# Mutating a minibinder against a carboxymuconolactone decarboxylase-like protein

The binder covers a mostly helical surface, with adjoining loops, where aromatic side chains and methionines lie among glutamates and lysines. This surface belongs to a carboxymuconolactone decarboxylase-like domain-containing protein from Bacteroidota.

Target sequence: MESRMKNPAMVLGINPAIQNIMSSIYQSGISFELLEYVGLRVGQLNNCELCIGEAIVKAKGNPVSRDRIEHVSSWKNGQIFSQSENVALELTEAITKLENKYDSVSDELWDKVGSYFSIKEQAALVLFISVMNMFTRINVATRQLTAEWE

Starting minibinder, 91 residues: SKEEHVVEGHVRFSIRMLFNSRSRENVLGLARLLKKFMKNPKNRKAVERYVAQIAAVLKEKEIERAIREAESEEDAEAARELLELVREVRS

Predicted structure:
Amino acid sequence: MESRMKNPAMVLGINPAIQNIMSSIYQSGISFELLEYVGLRVGQLNNCELCIGEAIVKAKGNPVSRDRIEHVSSWKNGQIFSQSENVALELTEAITKLENKYDSVSDELWDKVGSYFSIKEQAALVLFISVMNMFTRINVATRQLTAEWE
Amino acid sequence: SKEEHVVEGHVRFSIRMLFNSRSRENVLGLARLLKKFMKNPKNRKAVERYVAQIAAVLKEKEIERAIREAESEEDAEAARELLELVREVRS
């Protein structure tokens, strides 16, 4: 099965704009490992096979990261992740599954986010989840496959 | 440092982009970022991990093509260095 079109991000040449957004996210100092788990969870929730495959490749050569990557979909069932990581994954699910609810992120959940993350980290987390949802939805909607040389 | 953290973030993001798009510009950009990140010896273990990830996605012939198509010697040198690291991981 072919993709429906060339990746929209490439068609419109938006990578420089995305890099600027990502630079701002990284300047918050937020943990890269946390963002890896968050990104994987977004991909799983949106059934993005490319996103899931990326996470598996990124775990190469790091047994601790591999163990955690394998348990992201079941993060609630164990003590694999720290309390702050659990809160970030809960937030990821709430933002990704809006389900026609403006108030999908409850006040209780938001209070927990504030107790573990600085204001800059909170902003970075929400923005990163949003950017990952954008990419996974592009990939799913246009049936992006493993990219070929362009 | 904060600046170094941002560079590492861009390295990780550029590797992600290889799953969605492979091009001369993306490969050369990644090579430049990785070279910048490698300047600090403390980053050696992370570099090995990133090179392993790149090798799992990017074919050597694609890096060789990027080297041939580079418009600056700086980009070509960065990409040659990446190719050597990829070959080392696979040996």

All structures and binding effects here are model predictions, and experiments might show otherwise. Each variant is made from and compared with the current lead, initially the starting design.

## 1. E62Q

Binder Glu62, in helix 4, rests against target Trp149. E62Q yields a looser predicted binder and is dropped. Gln62 keeps that contact, but binder Ser21 leaves target Met10, and binder Arg22 loses its hydrogen bonds to the target backbone. The cost may therefore arise in the binder loop.

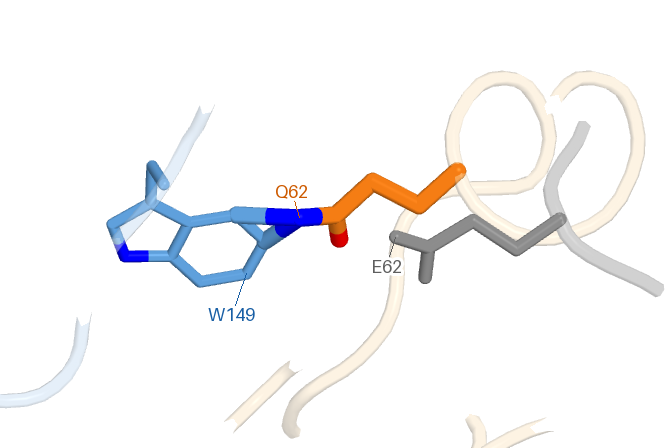
E62Q beside target Trp149, with the old side chain gray, the new one orange and the target blue. The close-ups each come from a single predicted structure, whose polar contacts are dashed; the discussion ignores those that don't recur across predictions.

## 2. R22Q

Binder Arg22, in the loop after helix 1, lies against target Trp149 and hydrogen-bonds to the backbone of target Ala147 and Glu150. With R22Q, the binder is predicted to bind far less readily. No reliable pose emerges, though glutamine plausibly lacks the reach and flat, charged tip that suit this site.

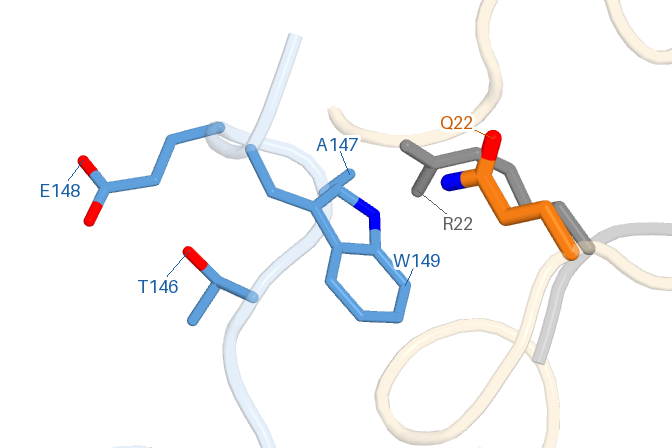
R22Q with target Ala147, Glu148 and Trp149.

## 3. F19W/Q53E

Binder Phe19, in helix 1, touches target Glu54 and Val57. Binder Gln53, in helix 3, touches target Val57 and Lys58, hydrogen-bonding to the latter's backbone. Upon F19W/Q53E, the modelled complex forms less readily.

Trp19 adds contacts with target Leu50 and Gly53, including a hydrogen bond to the Leu50 backbone, while Glu53 only grazes the target. The loss may outweigh the gain, but neither mutation is tested alone.

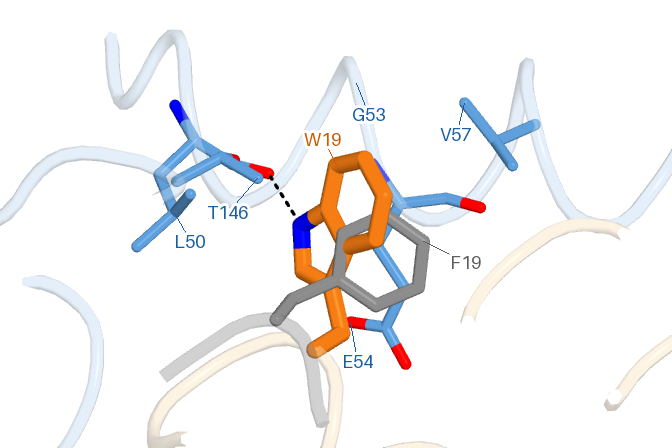
F19W among target Leu50, Gly53, Glu54 and Val57.

## 4. R12Y

Binder Arg12, in helix 1, leans on target Phe32 and forms salt bridges with target Glu33 and Glu36. For the R12Y variant, predicted affinity declines. Tyr12 contacts target Glu36 and Lys58, its backbone hydrogen-bonding to the lysine. A neutral ring probably cannot replace charge pairing at this acidic patch.

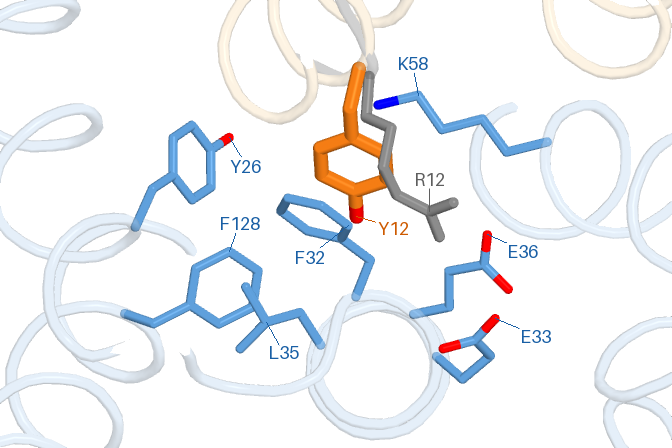
R12Y with target Phe32, Glu33, Glu36 and Lys58.

## 5. G9W/R12Y

In helix 1, the backbone of binder Gly9 hydrogen-bonds to target Tyr26, a turn from the salt bridges of binder Arg12. G9W/R12Y yields a far looser binder in the model, with no dependable placement. Since R12Y alone costs less, tryptophan likely adds harm by crowding a close approach to the target.

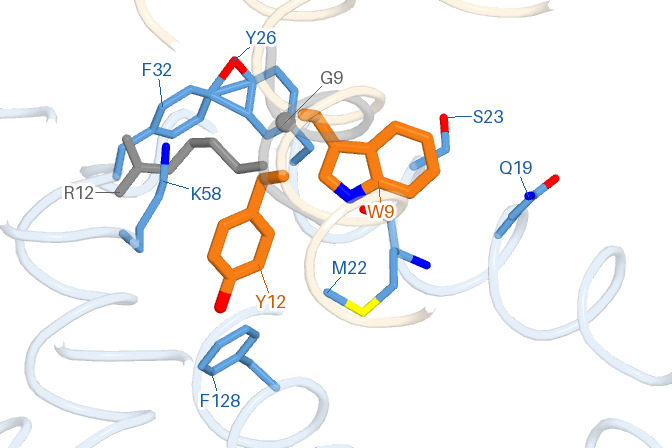
G9W/R12Y with target Met22, Tyr26, Phe32 and Lys58.

## 6. V57L

Binder Val57, in helix 3, just brushes the target's own Val57. Carrying V57L, the binder is expected to bind about as before. The longer leucine settles against that valine, but the added contact brings no clear benefit, and the mutation is not kept.

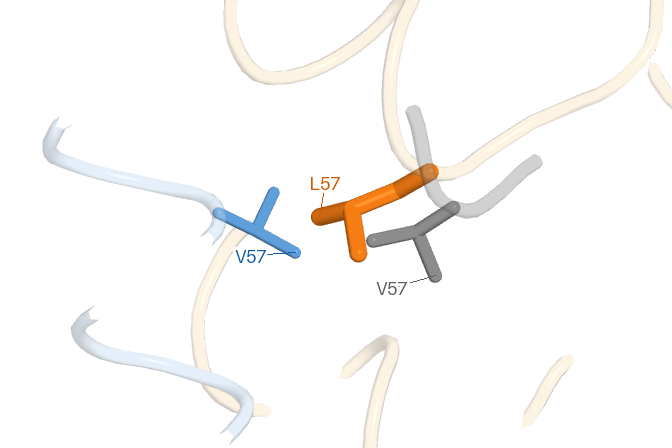
Binder mutation V57L opposite target Val57.

## 7. R12L/R16H

Binder Arg12 pairs with target Glu33 and Glu36. Further along helix 1, binder Arg16 pairs with target Glu54, touches target Met132 and sits near the like charge of target Lys58. Upon R12L/R16H, the complex is predicted to form less readily.

Leu12 retains target Phe32, while His16 hydrogen-bonds to target Glu54 and touches target Phe135. The salt bridges disappear, as does the bond from binder Gly9 to target Tyr26. Lost charge pairing is a likely cause, though the two mutations' effects cannot be separated.

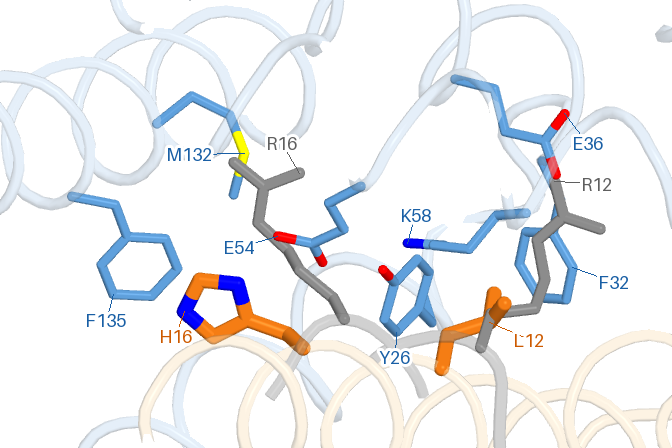
R12L/R16H with target Phe32, Glu36, Glu54 and Phe135.

## 8. Q53Y

Binder Gln53 lies against target Val57 and Lys58 and hydrogen-bonds to the lysine's backbone. For Q53Y, computed affinity falls. Tyr53 preserves the packing but not the hydrogen bond, suggesting that the amide is useful in the current lead.

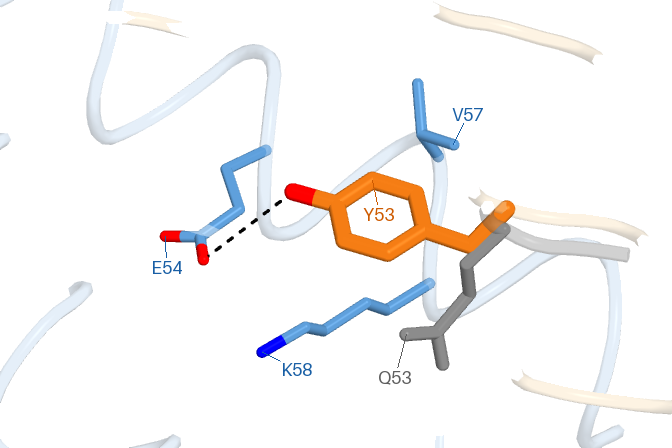
Q53Y beside target Glu54, Val57 and Lys58.

## 9. H5D

Binder His5, early in helix 1, sits against target Phe32. H5D gives a looser predicted binder. Asp5 scarcely reaches the phenylalanine, and a short, charged side chain is probably a poor partner for that ring.

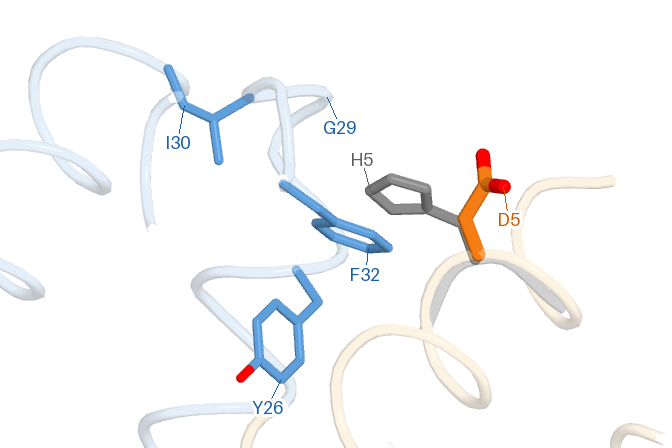
H5D with target Tyr26, Gly29, Ile30 and Phe32.

## 10. R22G

Binder Arg22 holds the target's terminal loop at Ala147, Trp149 and Glu150. With R22G, the binder is expected to bind much less readily, and its pose is uncertain. Glycine removes the side chain and may loosen the binder loop. Since glutamine also fares badly, losing arginine itself is the simpler explanation.

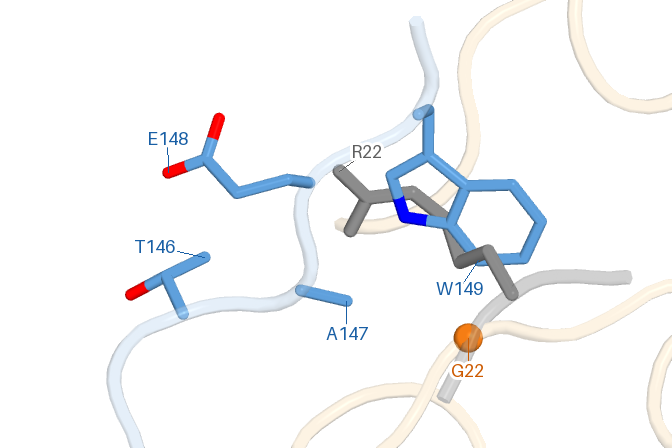
R22G alongside target Thr146 through Trp149.

## 11. E8I

Binder Glu8, in helix 1, contacts target Phe32. Upon E8I, the modelled complex forms far less readily. Isoleucine might seem suited to an aromatic neighbour, but no trustworthy pose results, so contacts cannot explain the drop.

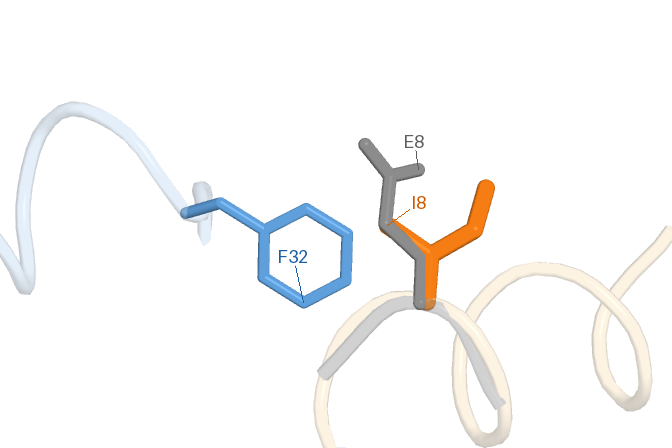
E8I next to target Phe32.

## 12. M17F

Binder Met17, in helix 1, has no consistent target contact. For M17F, predicted affinity holds steady. Phe17 reaches target Met10, while binder Gln53 slips off target Val57, possibly an even trade. The starting design remains the current lead.

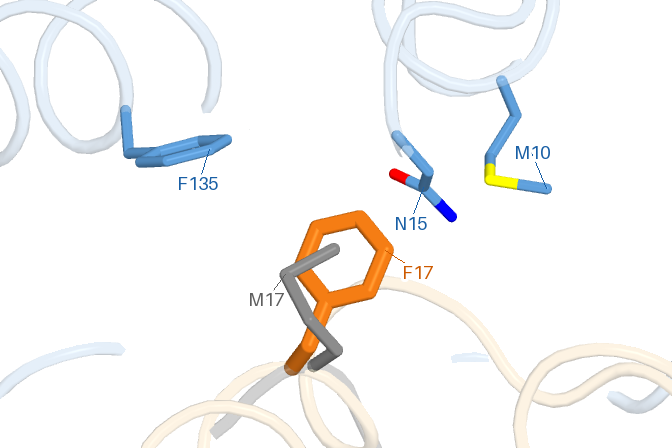
M17F with target Met10, Asn15 and Phe135.

## 13. H10L

Binder His10, in helix 1, touches the polar target residues Gln19 and Ser23. H10L yields a far tighter predicted binder and becomes the current lead.

Leu10 lies instead against target Met22 and Tyr26, and the backbone of binder Asn20 gains a hydrogen bond to target Asn7. Leucine probably helps by covering a hydrophobic patch without burying polar atoms. It also favors helices more than histidine does.

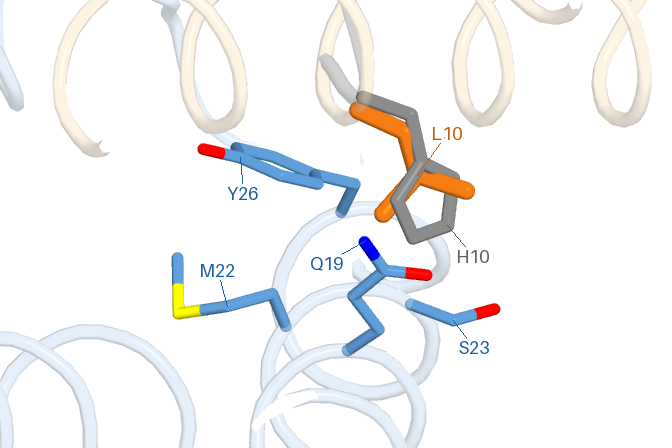
H10L among target Gln19, Met22, Ser23 and Tyr26.

## 14. L10H/E62S

Binder Leu10 covers target Met22 and Tyr26, and binder Glu62 meets target Trp149. With L10H/E62S, the binder is predicted to bind far less readily, so neither mutation is kept.

His10 touches target Gln19, Met22 and Ser23, hydrogen-bonding to the serine, but misses Tyr26. Ser62 stays on the tryptophan, and binder Asn26 loses a hydrogen bond to target Asn15. Undoing H10L could explain much of the decline, although E62S may contribute.

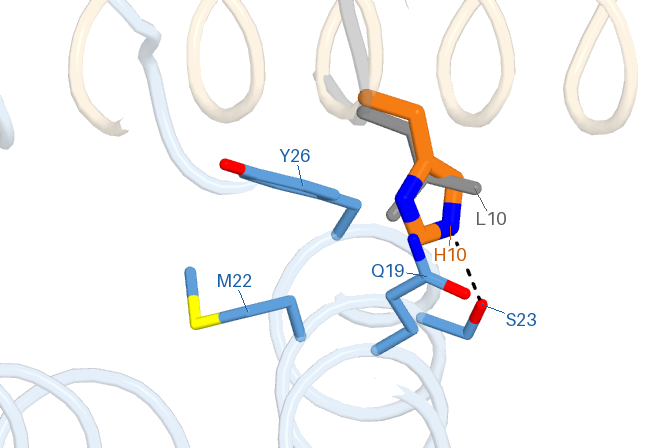
L10H with target Gln19, Met22, Ser23 and Tyr26.

## 15. H5Y/S21M

Binder His5 touches target Phe32, and binder Ser21, in the loop, touches target Met10. Upon H5Y/S21M, the modelled complex forms more readily, and both mutations join H10L in the current lead.

Tyr5 lies against target Gly29 and Phe32 and hydrogen-bonds to the backbone of target Ile30 and Phe32. Met21 spreads across target Asn7, Ala9 and Met10. The longer side chains appear to extend the interface at both ends of helix 1, and either or both could supply the gain.

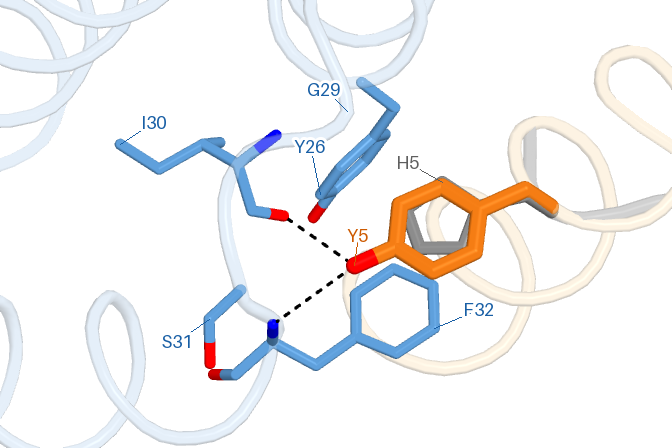
H5Y beside target Gly29, Ile30, Ser31 and Phe32.

## 16. E62Q

Binder Glu62 still rests on target Trp149. For E62Q in this background, computed affinity is about unchanged, and the current lead stands. Gln62 keeps the contact, while binder Ser23 loses touch with target Glu150. Binder Arg22 loses no bonds this time, which may explain the difference from variant 1.

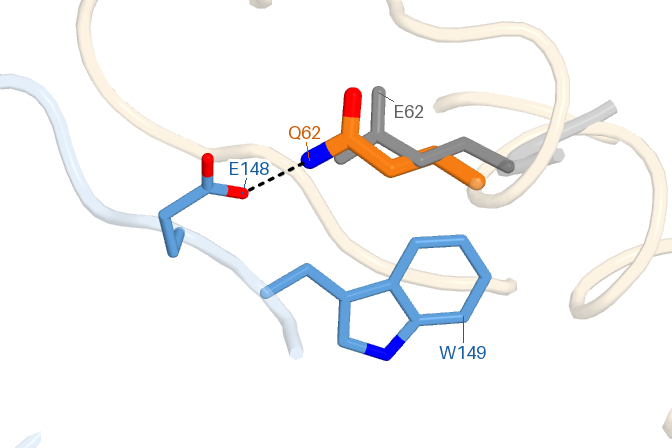
E62Q with target Glu148 and Trp149.

## Final design and what the target wants

The best design carries H5Y/H10L/S21M. It is predicted to bind far better than the start, with a confidently modelled interface.

Final sequence: SKEEYVVEGLVRFSIRMLFNMRSRENVLGLARLLKKFMKNPKNRKAVERYVAQIAAVLKEKEIERAIREAESEEDAEAARELLELVREVRS

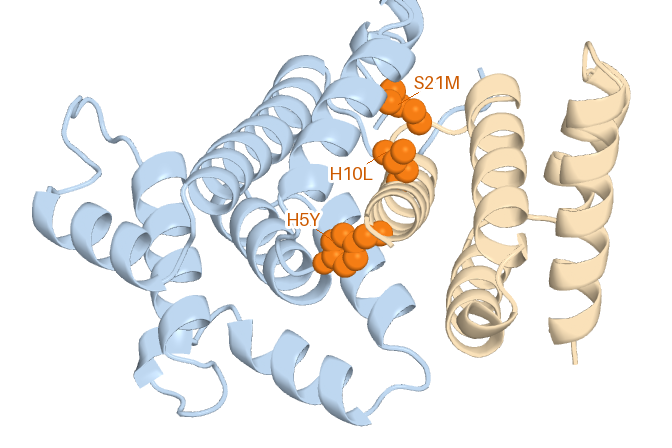
The final complex, with the target pale blue, the binder pale orange and the H5Y/H10L/S21M side chains as orange spheres.

The predictions favor an interface carried mainly by binder helix 1. The clearest gain comes from a nonpolar side chain at position 10, against target Met22 and Tyr26. Beside it, binder Phe13, never mutated, contacts those residues and target Ile18, Met132 and Phe135. Binder Tyr5 and Met21 are favored as a pair, offering hydrogen bonds at one end and broader packing at the other.

Around this core, the models favor binder arginines at 12 and 16, facing target Glu33, Glu36 and Glu54, and especially at 22, against the target's terminal loop. They also favor keeping binder Glu8, Gly9 and Gln53, although the last no longer shows its hydrogen bond in the final complex.

The predictions argue against removing those arginines, placing aspartate at binder position 5 or isoleucine at 8, and probably adding bulk at 9. The larger hydrophobic side chains tried at binder positions 17 and 57 add contact without a clear predicted gain.